# Substitutions in an antibody Fv against a DUF3224 domain-containing protein

The target is a DUF3224 domain-containing protein from Verrucomicrobiota: MNIDLSNPDGQGIFAITAIQHKGQVMTAHMEGKVEGYGLVRLTHDYEHISNVGHDGRSGGTVSGTAEAILDNGGVVSTPHMGTFTRDGGKMTVYFTDYVTNGDFNFVRFEVDLISKSSNVSFWSLK

The starting Fv, numbered sequentially along each chain, is: VH: EVQLVESGGGLVQPGGSLRLSCAASGFTVSKKQMSWVRQAPGKGLEWVATITSKSGVTYYLDSVKGRFTISRDSSKNTLYLQMNSLRAEDTAVYYCAPLGFFYPKYWGQGTLVTVSS VL: DIQMTQSPSSLSASVGDRVTITCKASQNIDGYLAWYQQKPGKAPKTLIYLASKLATGVPSRFSGSGSGTDFTLTISSLQPEDFATYFCLQYDNGKYTFGQGTKVEIK

Folding the sequences together gives this model.
């Protein structure tokens, strides 16, 4: 099995509906439609590493959960964990997820904190 | 190289049936959201049906719902459109494509379905 | 169902012109819009997906913009090979809809 990063298996767009800060953790709530999964709502906790790179970038870990309401009315969910990098108002996030329907995905988010949006791409791993 | 080859079109009477095939190479059909699109002679493009990559949820144009069935066979890397109760207004060239994705850069040449008494 | 209104239905332009084509959705489709090019007797080809992302191998003179309900395809400097019909597609969840097309002709 090969992953071609230029050729995702599905994509979607999220709106960031809320951001909360507590200590080093930024919590983002997002909702949007994702190809193959219908309406998705998620929560991501981003924990920044406070003493980050010499080029002015920062990063850290992400943990979260997502729930998808499929077009047929079924519900699937996924806990997930990964890492992110941040350059000002932009973040690149990578994680894997294991969905309650048995799907196993590699996932990339491209987050824009200023416009309050994210683009998601995913690749099936199974 | 990514390639999509549609086949199975032909001349059929109203009320008849045809099964269209779309053989894919260069990517895995079951990993992509796949669609059928048709174009009547001299007309614009019309979306017909979609099957999702994950749950396999299907969507249909209202005028074909209940008559057409989109499906796939992972072992043959092939997308299908079963067309039943065909009507004259179903006459078109039928294309398969992963709509909204950059793959394929070009669609195939399509397969012509003619529904005529 | 979501209606897509594409404007204009045709236009005449010269090589080197800047060309703008618009699509308007009857309801919010976020950024789930694609643009296709079709030449006479040929199958369509994908230009733009997710409203603004260029498909692989598409020249940079093509660009897409917009979100929500109003979307634009721009060709910054029209080339001889760009005389074709252009279609938008909404692919926001559920049922998909093409615009009726815009024919770009030599002036």
């Amino acid at each position: 099995m090969n992953i071609d990063l230029s050729n995702p298996d599905g994509q979607g767009i999220f709106a960031i509906t809320a951001i909360q800060h507590k200590g080093q953790v930024m919590t983002a709530h997002m909702e949007g439609k994702v190809e193959g999964y219908g309406l998705v709502r998620l929560t991501h906790d981003y924990e920044h590493i406070s003493n980050v790179g010499h080029d002015g970038r920062s990063g850290g870990t992400v943990s979260g959960t997502a729930e998808a309401i499929l077009d047929n009315g079924g519900v699937v969910s996924t806990p997930h964990m990964g890492t992110f990098t941040r350059d000002g108002g932009k973040m690149t996030v990578y994680f894997t997820d294991y969905v309650t329907n048995g799907d196993f995905n590699f996932v990339r988010f491209e987050v824009d904190l200023i416009s309050k949006s994210s683009n998601v791409s995913f690749w099936s791993l199974k | 190289e990514v390639q999509l080859v549609e086949s199975g079109g032909g001349l059929v009477q109203p009320g008849g049936s045809l099964r269209l095939s779309c053989a894919a190479s260069g990517f895995t059909v079951s990993k992509k959201q796949m669609s059928w699109v048709r174009q009547a002679p001299g007309k614009g493009l019309e979306w017909v049906a979609t099957i999702t990559s994950k749950s396999g949820v299907t969507y249909y144009l209202d005028s074909v719902k209940g008559r057409f069935t989109i499906s796939r066979d992972s072992s043959k890397n092939t997308l299908y459109l079963q067309m039943n109760s065909l009507r004259a207004e179903d006459t078109a060239v039928y294309y398969c494509a992963p709509l909204g994705f950059f793959y394929p850069k070009y669609w195939g040449q399509g397969t012509l379905v003619t529904v005529s008494s | 169902d979501i209606q897509m209104t594409q404007s204009p239905s045709s236009l005449s332009a010269s090589v080197g012109d800047r060309v703008t084509i618009t699509c308007k959705a009857s309801q919010n489709i976020d950024g789930y819009l694609a643009w296709y090019q079709q030449k006479p007797g040929k199958a369509p080809k994908t230009l733009i997906y997710l409203a603004s992302k260029l498909a692989t191998g598409v020249p940079s003179r093509f660009s897409g913009s917009g979100s929500g309900t109003d979307f634009t395809l721009t060709i910054s400097s029209l080339q001889p090979e760009d005389f074709a019909t252009y279609f938008c597609l909404q692919y926001d969840n559920g049922k998909y809809t093409f615009g009726q097309g815009t024919k770009v002709e030599i002036k």

All structures and outcomes described here are computed predictions, and none has been tested experimentally.

1. When light-chain D92L is put into the binder, predicted affinity for the target falls. The substitution replaces a carboxylate in CDR-L3 with a hydrophobic side chain. Neither this design nor the starting one can be placed reliably on the target, so contacts offer no explanation. The starting Fv remains the current lead.

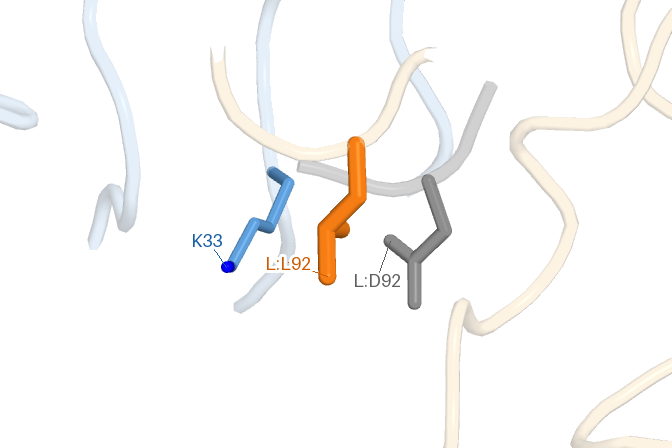
Light-chain D92L is shown with target Lys33, the old side chain in gray, the new one in orange and the target in blue. These views use one predicted model apiece and draw its polar contacts as dashes; the discussion ignores those that don't recur across predictions.

2. With heavy-chain L99Y and F101M applied, binding is expected to be reduced. CDR-H3 gains an aromatic ring at one position and trades another for a flexible thioether. The binding mode is still uncertain, and the two effects cannot be separated. Both substitutions are dropped.

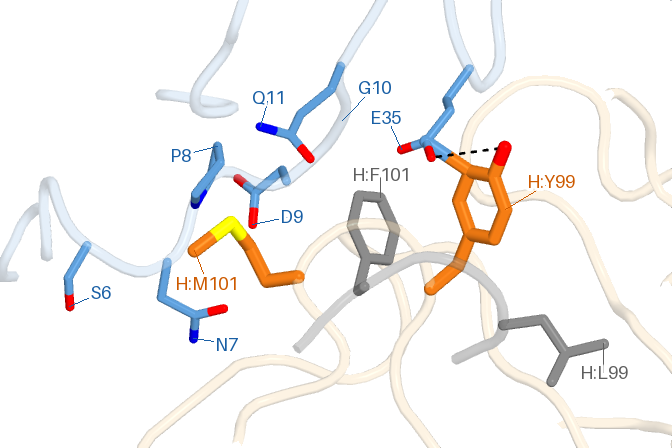
Heavy-chain L99Y and F101M are shown with target Ser6 through Gln11 and Glu35.

3. With heavy-chain S55T in place, predicted binding rises. The Fv now adopts a credible orientation, in which Thr55 of CDR-H2 rests against target Leu70 and Asn72. Threonine keeps the hydroxyl of serine and adds a methyl group, which plausibly supplies a small nonpolar surface for the leucine. This design becomes the current lead.

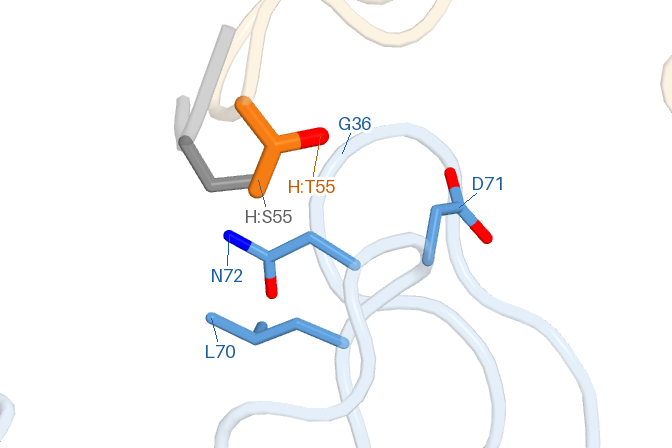
Heavy-chain S55T is shown with target Gly36, Leu70, Asp71 and Asn72.

4. Heavy-chain T55H is expected to weaken the complex. Threonine fits against target Leu70 and Asn72, whereas histidine leaves the placement of the Fv uncertain again. Since both the smaller serine and the larger imidazole fare worse, the site seems to prefer a compact, branched side chain. Thr55 stays.

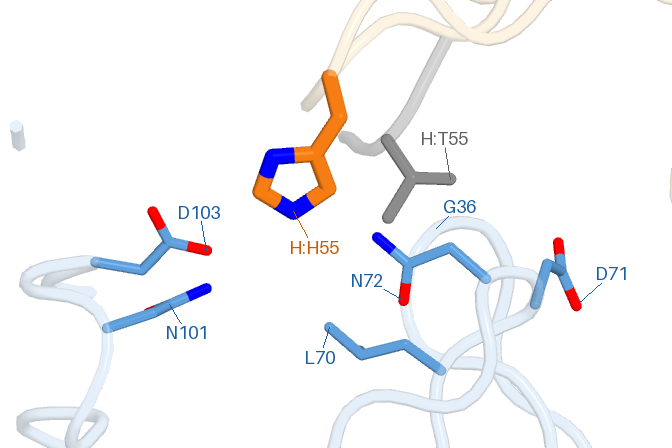
Heavy-chain T55H is shown with target Gly36, Leu70, Asp71, Asn72, Asn101 and Asp103.

5. The design carrying heavy-chain T52N is predicted to bind much more tightly. Thr52, in CDR-H2, only grazes target Asp71. Asn52 lies against target Gly36 and Asp71, hydrogen bonding to the backbone of the former as well as to the aspartate. Further hydrogen bonds appear, from heavy-chain Thr55 to target Asp71 and from heavy-chain Lys31 and Lys54 to target Ser124, with Lys31 engaging its backbone. The amide, both a donor and an acceptor, probably seats the loop so that its neighbors can also bond. This design becomes the current lead.

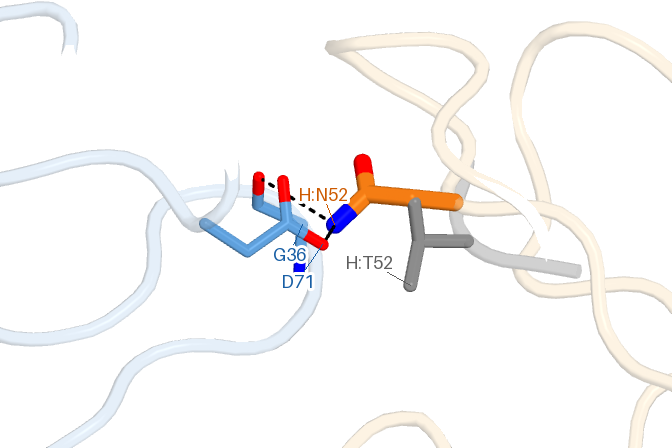
Heavy-chain T52N is shown with target Gly36 and Asp71.

6. The predicted effect of heavy-chain Q33D is neutral. At this CDR-H1 position, glutamine and aspartate alike make only marginal contact with target Glu35 and Gly36, which may be why the added charge matters little. The hydrogen bond from heavy-chain Lys54 to target Ser124 disappears without evident cost. Gln33 is retained.

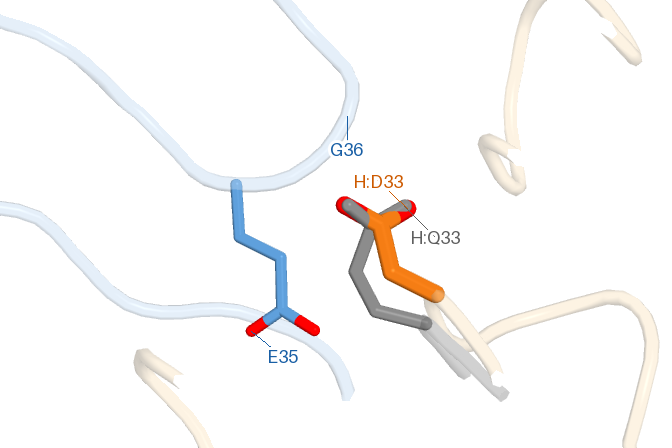
Heavy-chain Q33D is shown with target Glu35 and Gly36.

7. When heavy-chain Q33D and Y103P are introduced together, predicted affinity falls. Asp33 now presses against target Glu35, bringing like charges close. In CDR-H3, Tyr103 hydrogen bonds to target Ser6 and contacts Asn7, but proline has no lasting partner. Heavy-chain Phe101 and Phe102 find new contacts, while heavy-chain Lys31 loses its bond to target Ser124 and heavy-chain Lys32 its links to target Asn7 and Asp9. Repulsion and lost polar contacts may both contribute, and the pair is discarded.

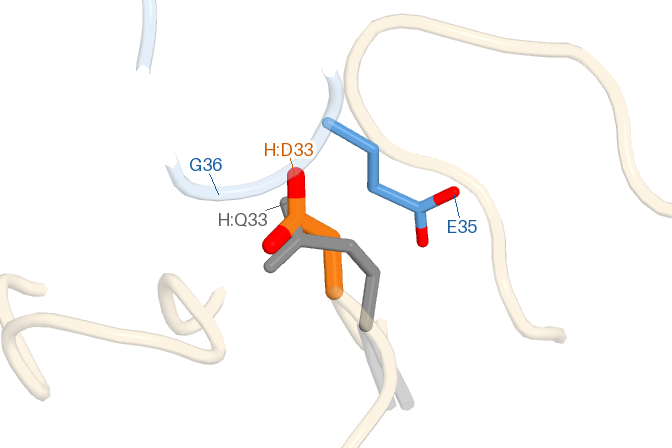
Heavy-chain Q33D is shown with target Glu35 and Gly36.

8. With light-chain Y49T applied, binding is expected to be maintained. This framework tyrosine leans on target Gln11, which the shorter threonine scarcely reaches. Heavy-chain Phe101 and Phe102 also lose contact with target Pro8 and Ser6, respectively. These contacts appear to contribute little, but nothing is gained and Tyr49 is kept.

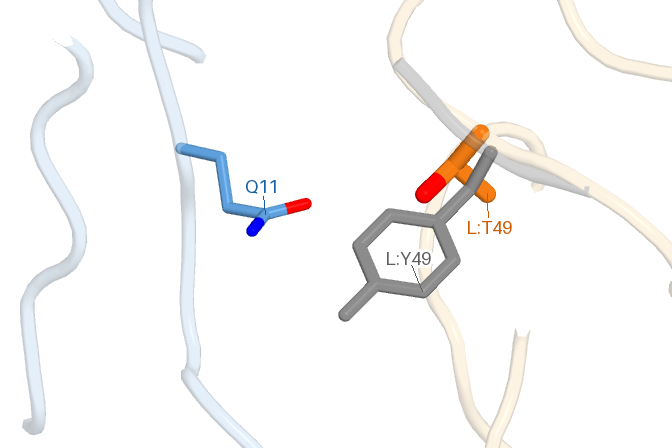
Light-chain Y49T is shown with target Gln11.

9. With heavy-chain L99P in place, predicted binding stays level. Proline sits more closely against target Glu35 than leucine does, and the heavy-chain backbone gains hydrogen bonds from Gly26 to target Asn7 and from Phe101 to target Gln11. However, the salt bridge between heavy-chain Lys32 and target Asp9 is lost, along with CDR-H3 packing at target Ser6 and Pro8. Gains and losses apparently cancel, and the current lead is unchanged.

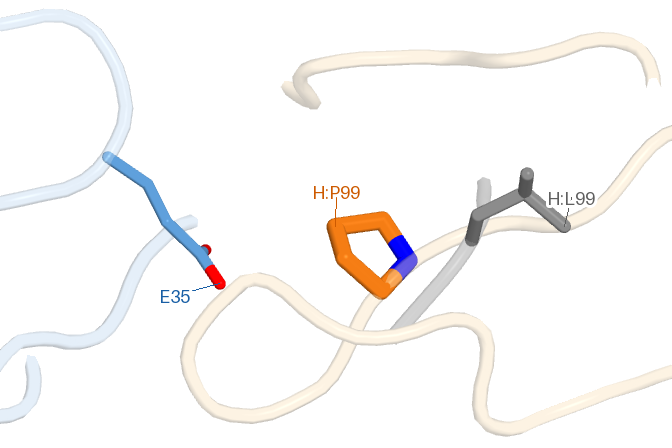
Heavy-chain L99P is shown with target Glu35.

10. Heavy-chain N52R is expected to weaken the complex greatly. Arginine forms a salt bridge with target Asp71 but gives up the contact and backbone hydrogen bond that asparagine makes with target Gly36. Heavy-chain Thr55 and Tyr59 lose their hydrogen bonds to Asp71, and heavy-chain Lys54 its bond to target Ser124. The long side chain probably disrupts a network that charge complementarity cannot replace. Asn52 stays.

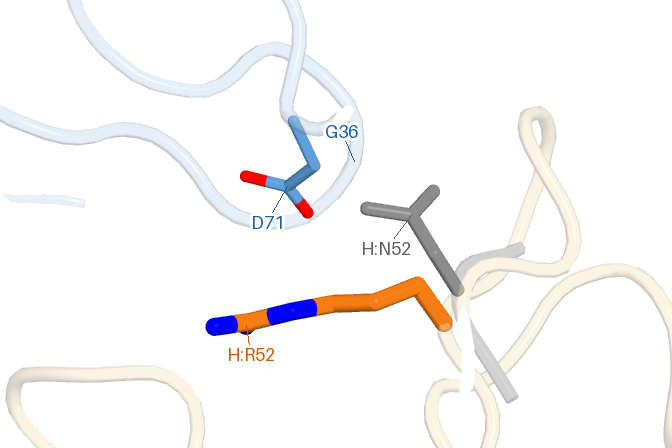
Heavy-chain N52R is shown with target Gly36 and Asp71.

11. The design carrying light-chain Y32S and Y49R is predicted to bind more loosely. Tyr32, in CDR-L1, covers target Gly12, Ile13 and Lys33 and hydrogen bonds to the backbone of the last two, whereas serine holds none of them. Arg49 replaces packing against target Gln11 with a hydrogen bond and adds a salt bridge to target Glu35. Some heavy-chain packing is also lost. Removal of Tyr32 is the likelier cause, although neither substitution is tested alone. Both are dropped.

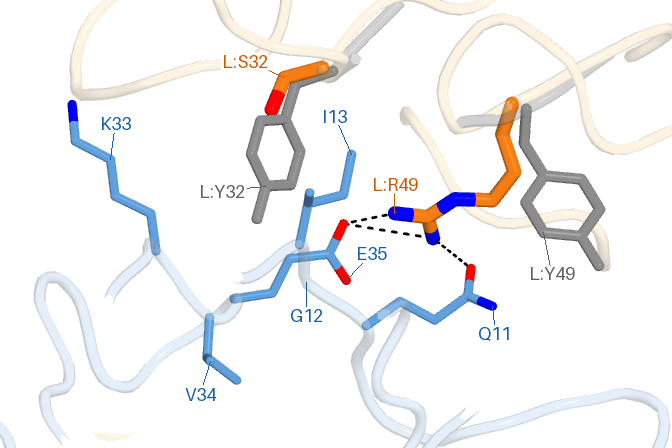
Light-chain Y32S and Y49R are shown with target Gln11 through Ile13 and Lys33 through Glu35.

12. The predicted effect of heavy-chain Y103P alone is neutral. The tyrosine's contacts with target Ser6 and Asn7 vanish, as does the salt bridge from heavy-chain Lys32 to target Asp9. The Fv shifts, however, and heavy-chain Phe101 leaves target Pro8 for Lys33, Val34 and a backbone hydrogen bond to Glu35, perhaps compensating. Because Q33D and Y103P are each tolerated, the decline in design 7 seems to arise from their combination. Tyr103 is retained.

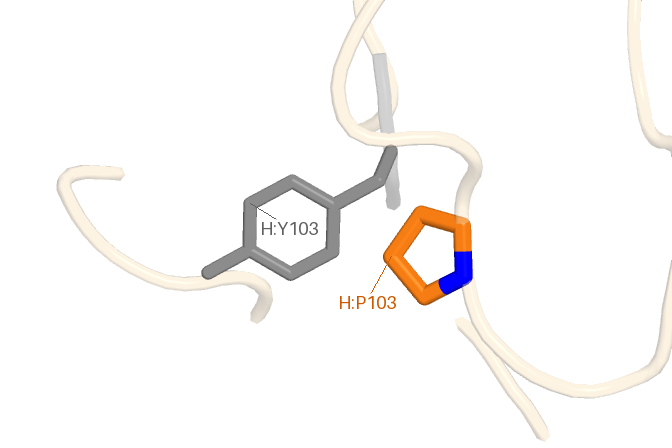
Heavy-chain Y103P is shown with the old binder overlaid on the new pose and no target residue close enough to be drawn.

13. When heavy-chain F101H and light-chain N93S are put into the binder, predicted affinity rises. Phe101 merely rests against target Pro8, while His101 hydrogen bonds to the Pro8 backbone and both contacts and bonds to target Glu35. In CDR-L3, Asn93 has no persistent partner, but Ser93 hydrogen bonds to target Lys33. Heavy-chain Lys32 loses some packing against target Asp9. Both new side chains appear suited to this polar surface, though their contributions cannot be separated. This design becomes the current lead.

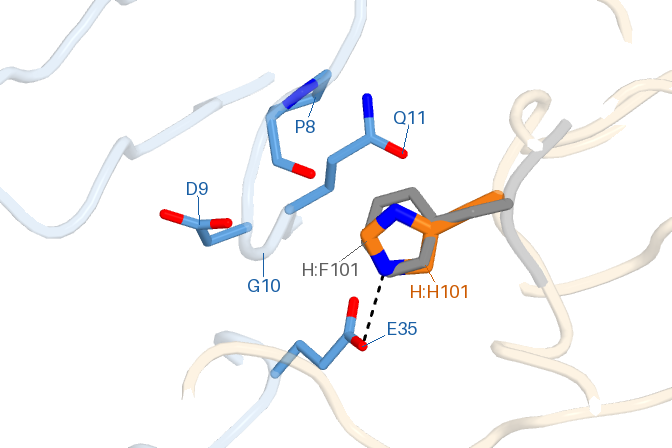
Heavy-chain F101H is shown with target Pro8 through Gln11 and Glu35.

14. With heavy-chain Q33D applied to this lead, binding is expected to be maintained. Gln33 now lies against target Glu35, whereas aspartate only brushes Glu35 and Gly36, possibly limiting repulsion. Heavy-chain Lys31 and Lys54 lose their hydrogen bonds to target Ser124, which suggests that those bonds are dispensable here. Gln33 is kept.

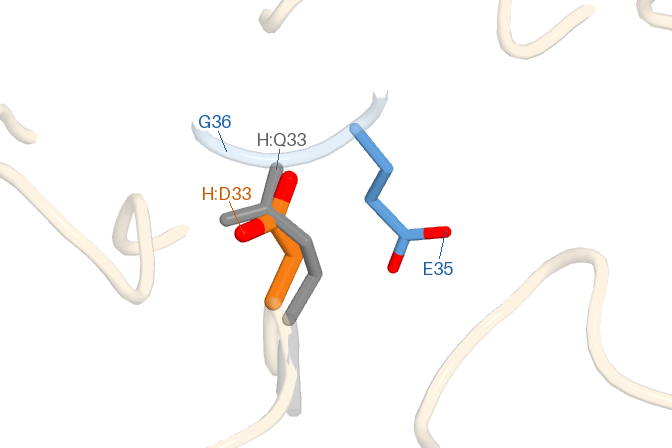
Heavy-chain Q33D is shown with target Glu35 and Gly36.

Design 13 is the best overall, with a confidently modelled interface and far stronger predicted binding than the starting Fv. It carries heavy-chain T52N, S55T and F101H and light-chain N93S.

Its sequence is: VH: EVQLVESGGGLVQPGGSLRLSCAASGFTVSKKQMSWVRQAPGKGLEWVATINSKTGVTYYLDSVKGRFTISRDSSKNTLYLQMNSLRAEDTAVYYCAPLGHFYPKYWGQGTLVTVSS VL: DIQMTQSPSSLSASVGDRVTITCKASQNIDGYLAWYQQKPGKAPKTLIYLASKLATGVPSRFSGSGSGTDFTLTISSLQPEDFATYFCLQYDSGKYTFGQGTKVEIK

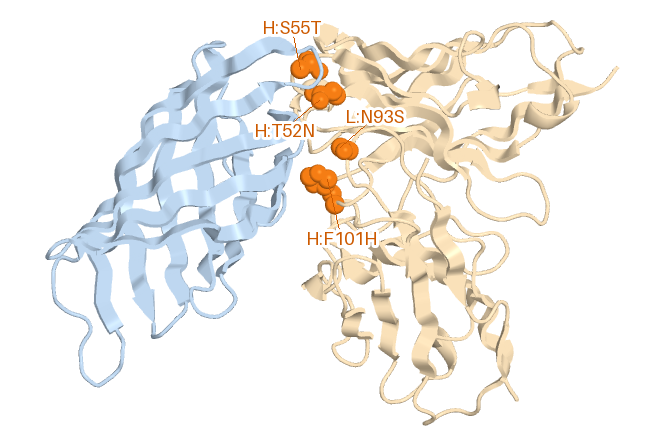
The final complex is shown with the target in pale blue, the binder in pale orange and the side chains that differ from the start as orange spheres.

The predictions most clearly favor compact polar side chains facing target Gly36 and Leu70 through Asn72: an amide at heavy-chain 52 and a branched hydroxyl at 55, supported by heavy-chain Tyr59. They also favor, as a pair, histidine at heavy-chain 101 to bridge target Pro8 and Glu35 and serine at light-chain 93 to meet target Lys33. Light-chain Tyr32 appears worth preserving across target Gly12, Ile13 and Lys33. Complementary charges complete the modelled interface, with heavy-chain Lys32 and Lys54 facing target Asp9 and Asp103, and light-chain Lys53 and Asp92 facing target Glu110 and Lys33.

Heavy-chain 33, 99 and 103 and light-chain 49 each tolerate the single substitution tried there. The predictions disfavor bulky side chains at heavy-chain 52 and 55, leucine at light-chain 92, an acid held close to target Glu35, and new salt bridges that come at the expense of established hydrogen bonds.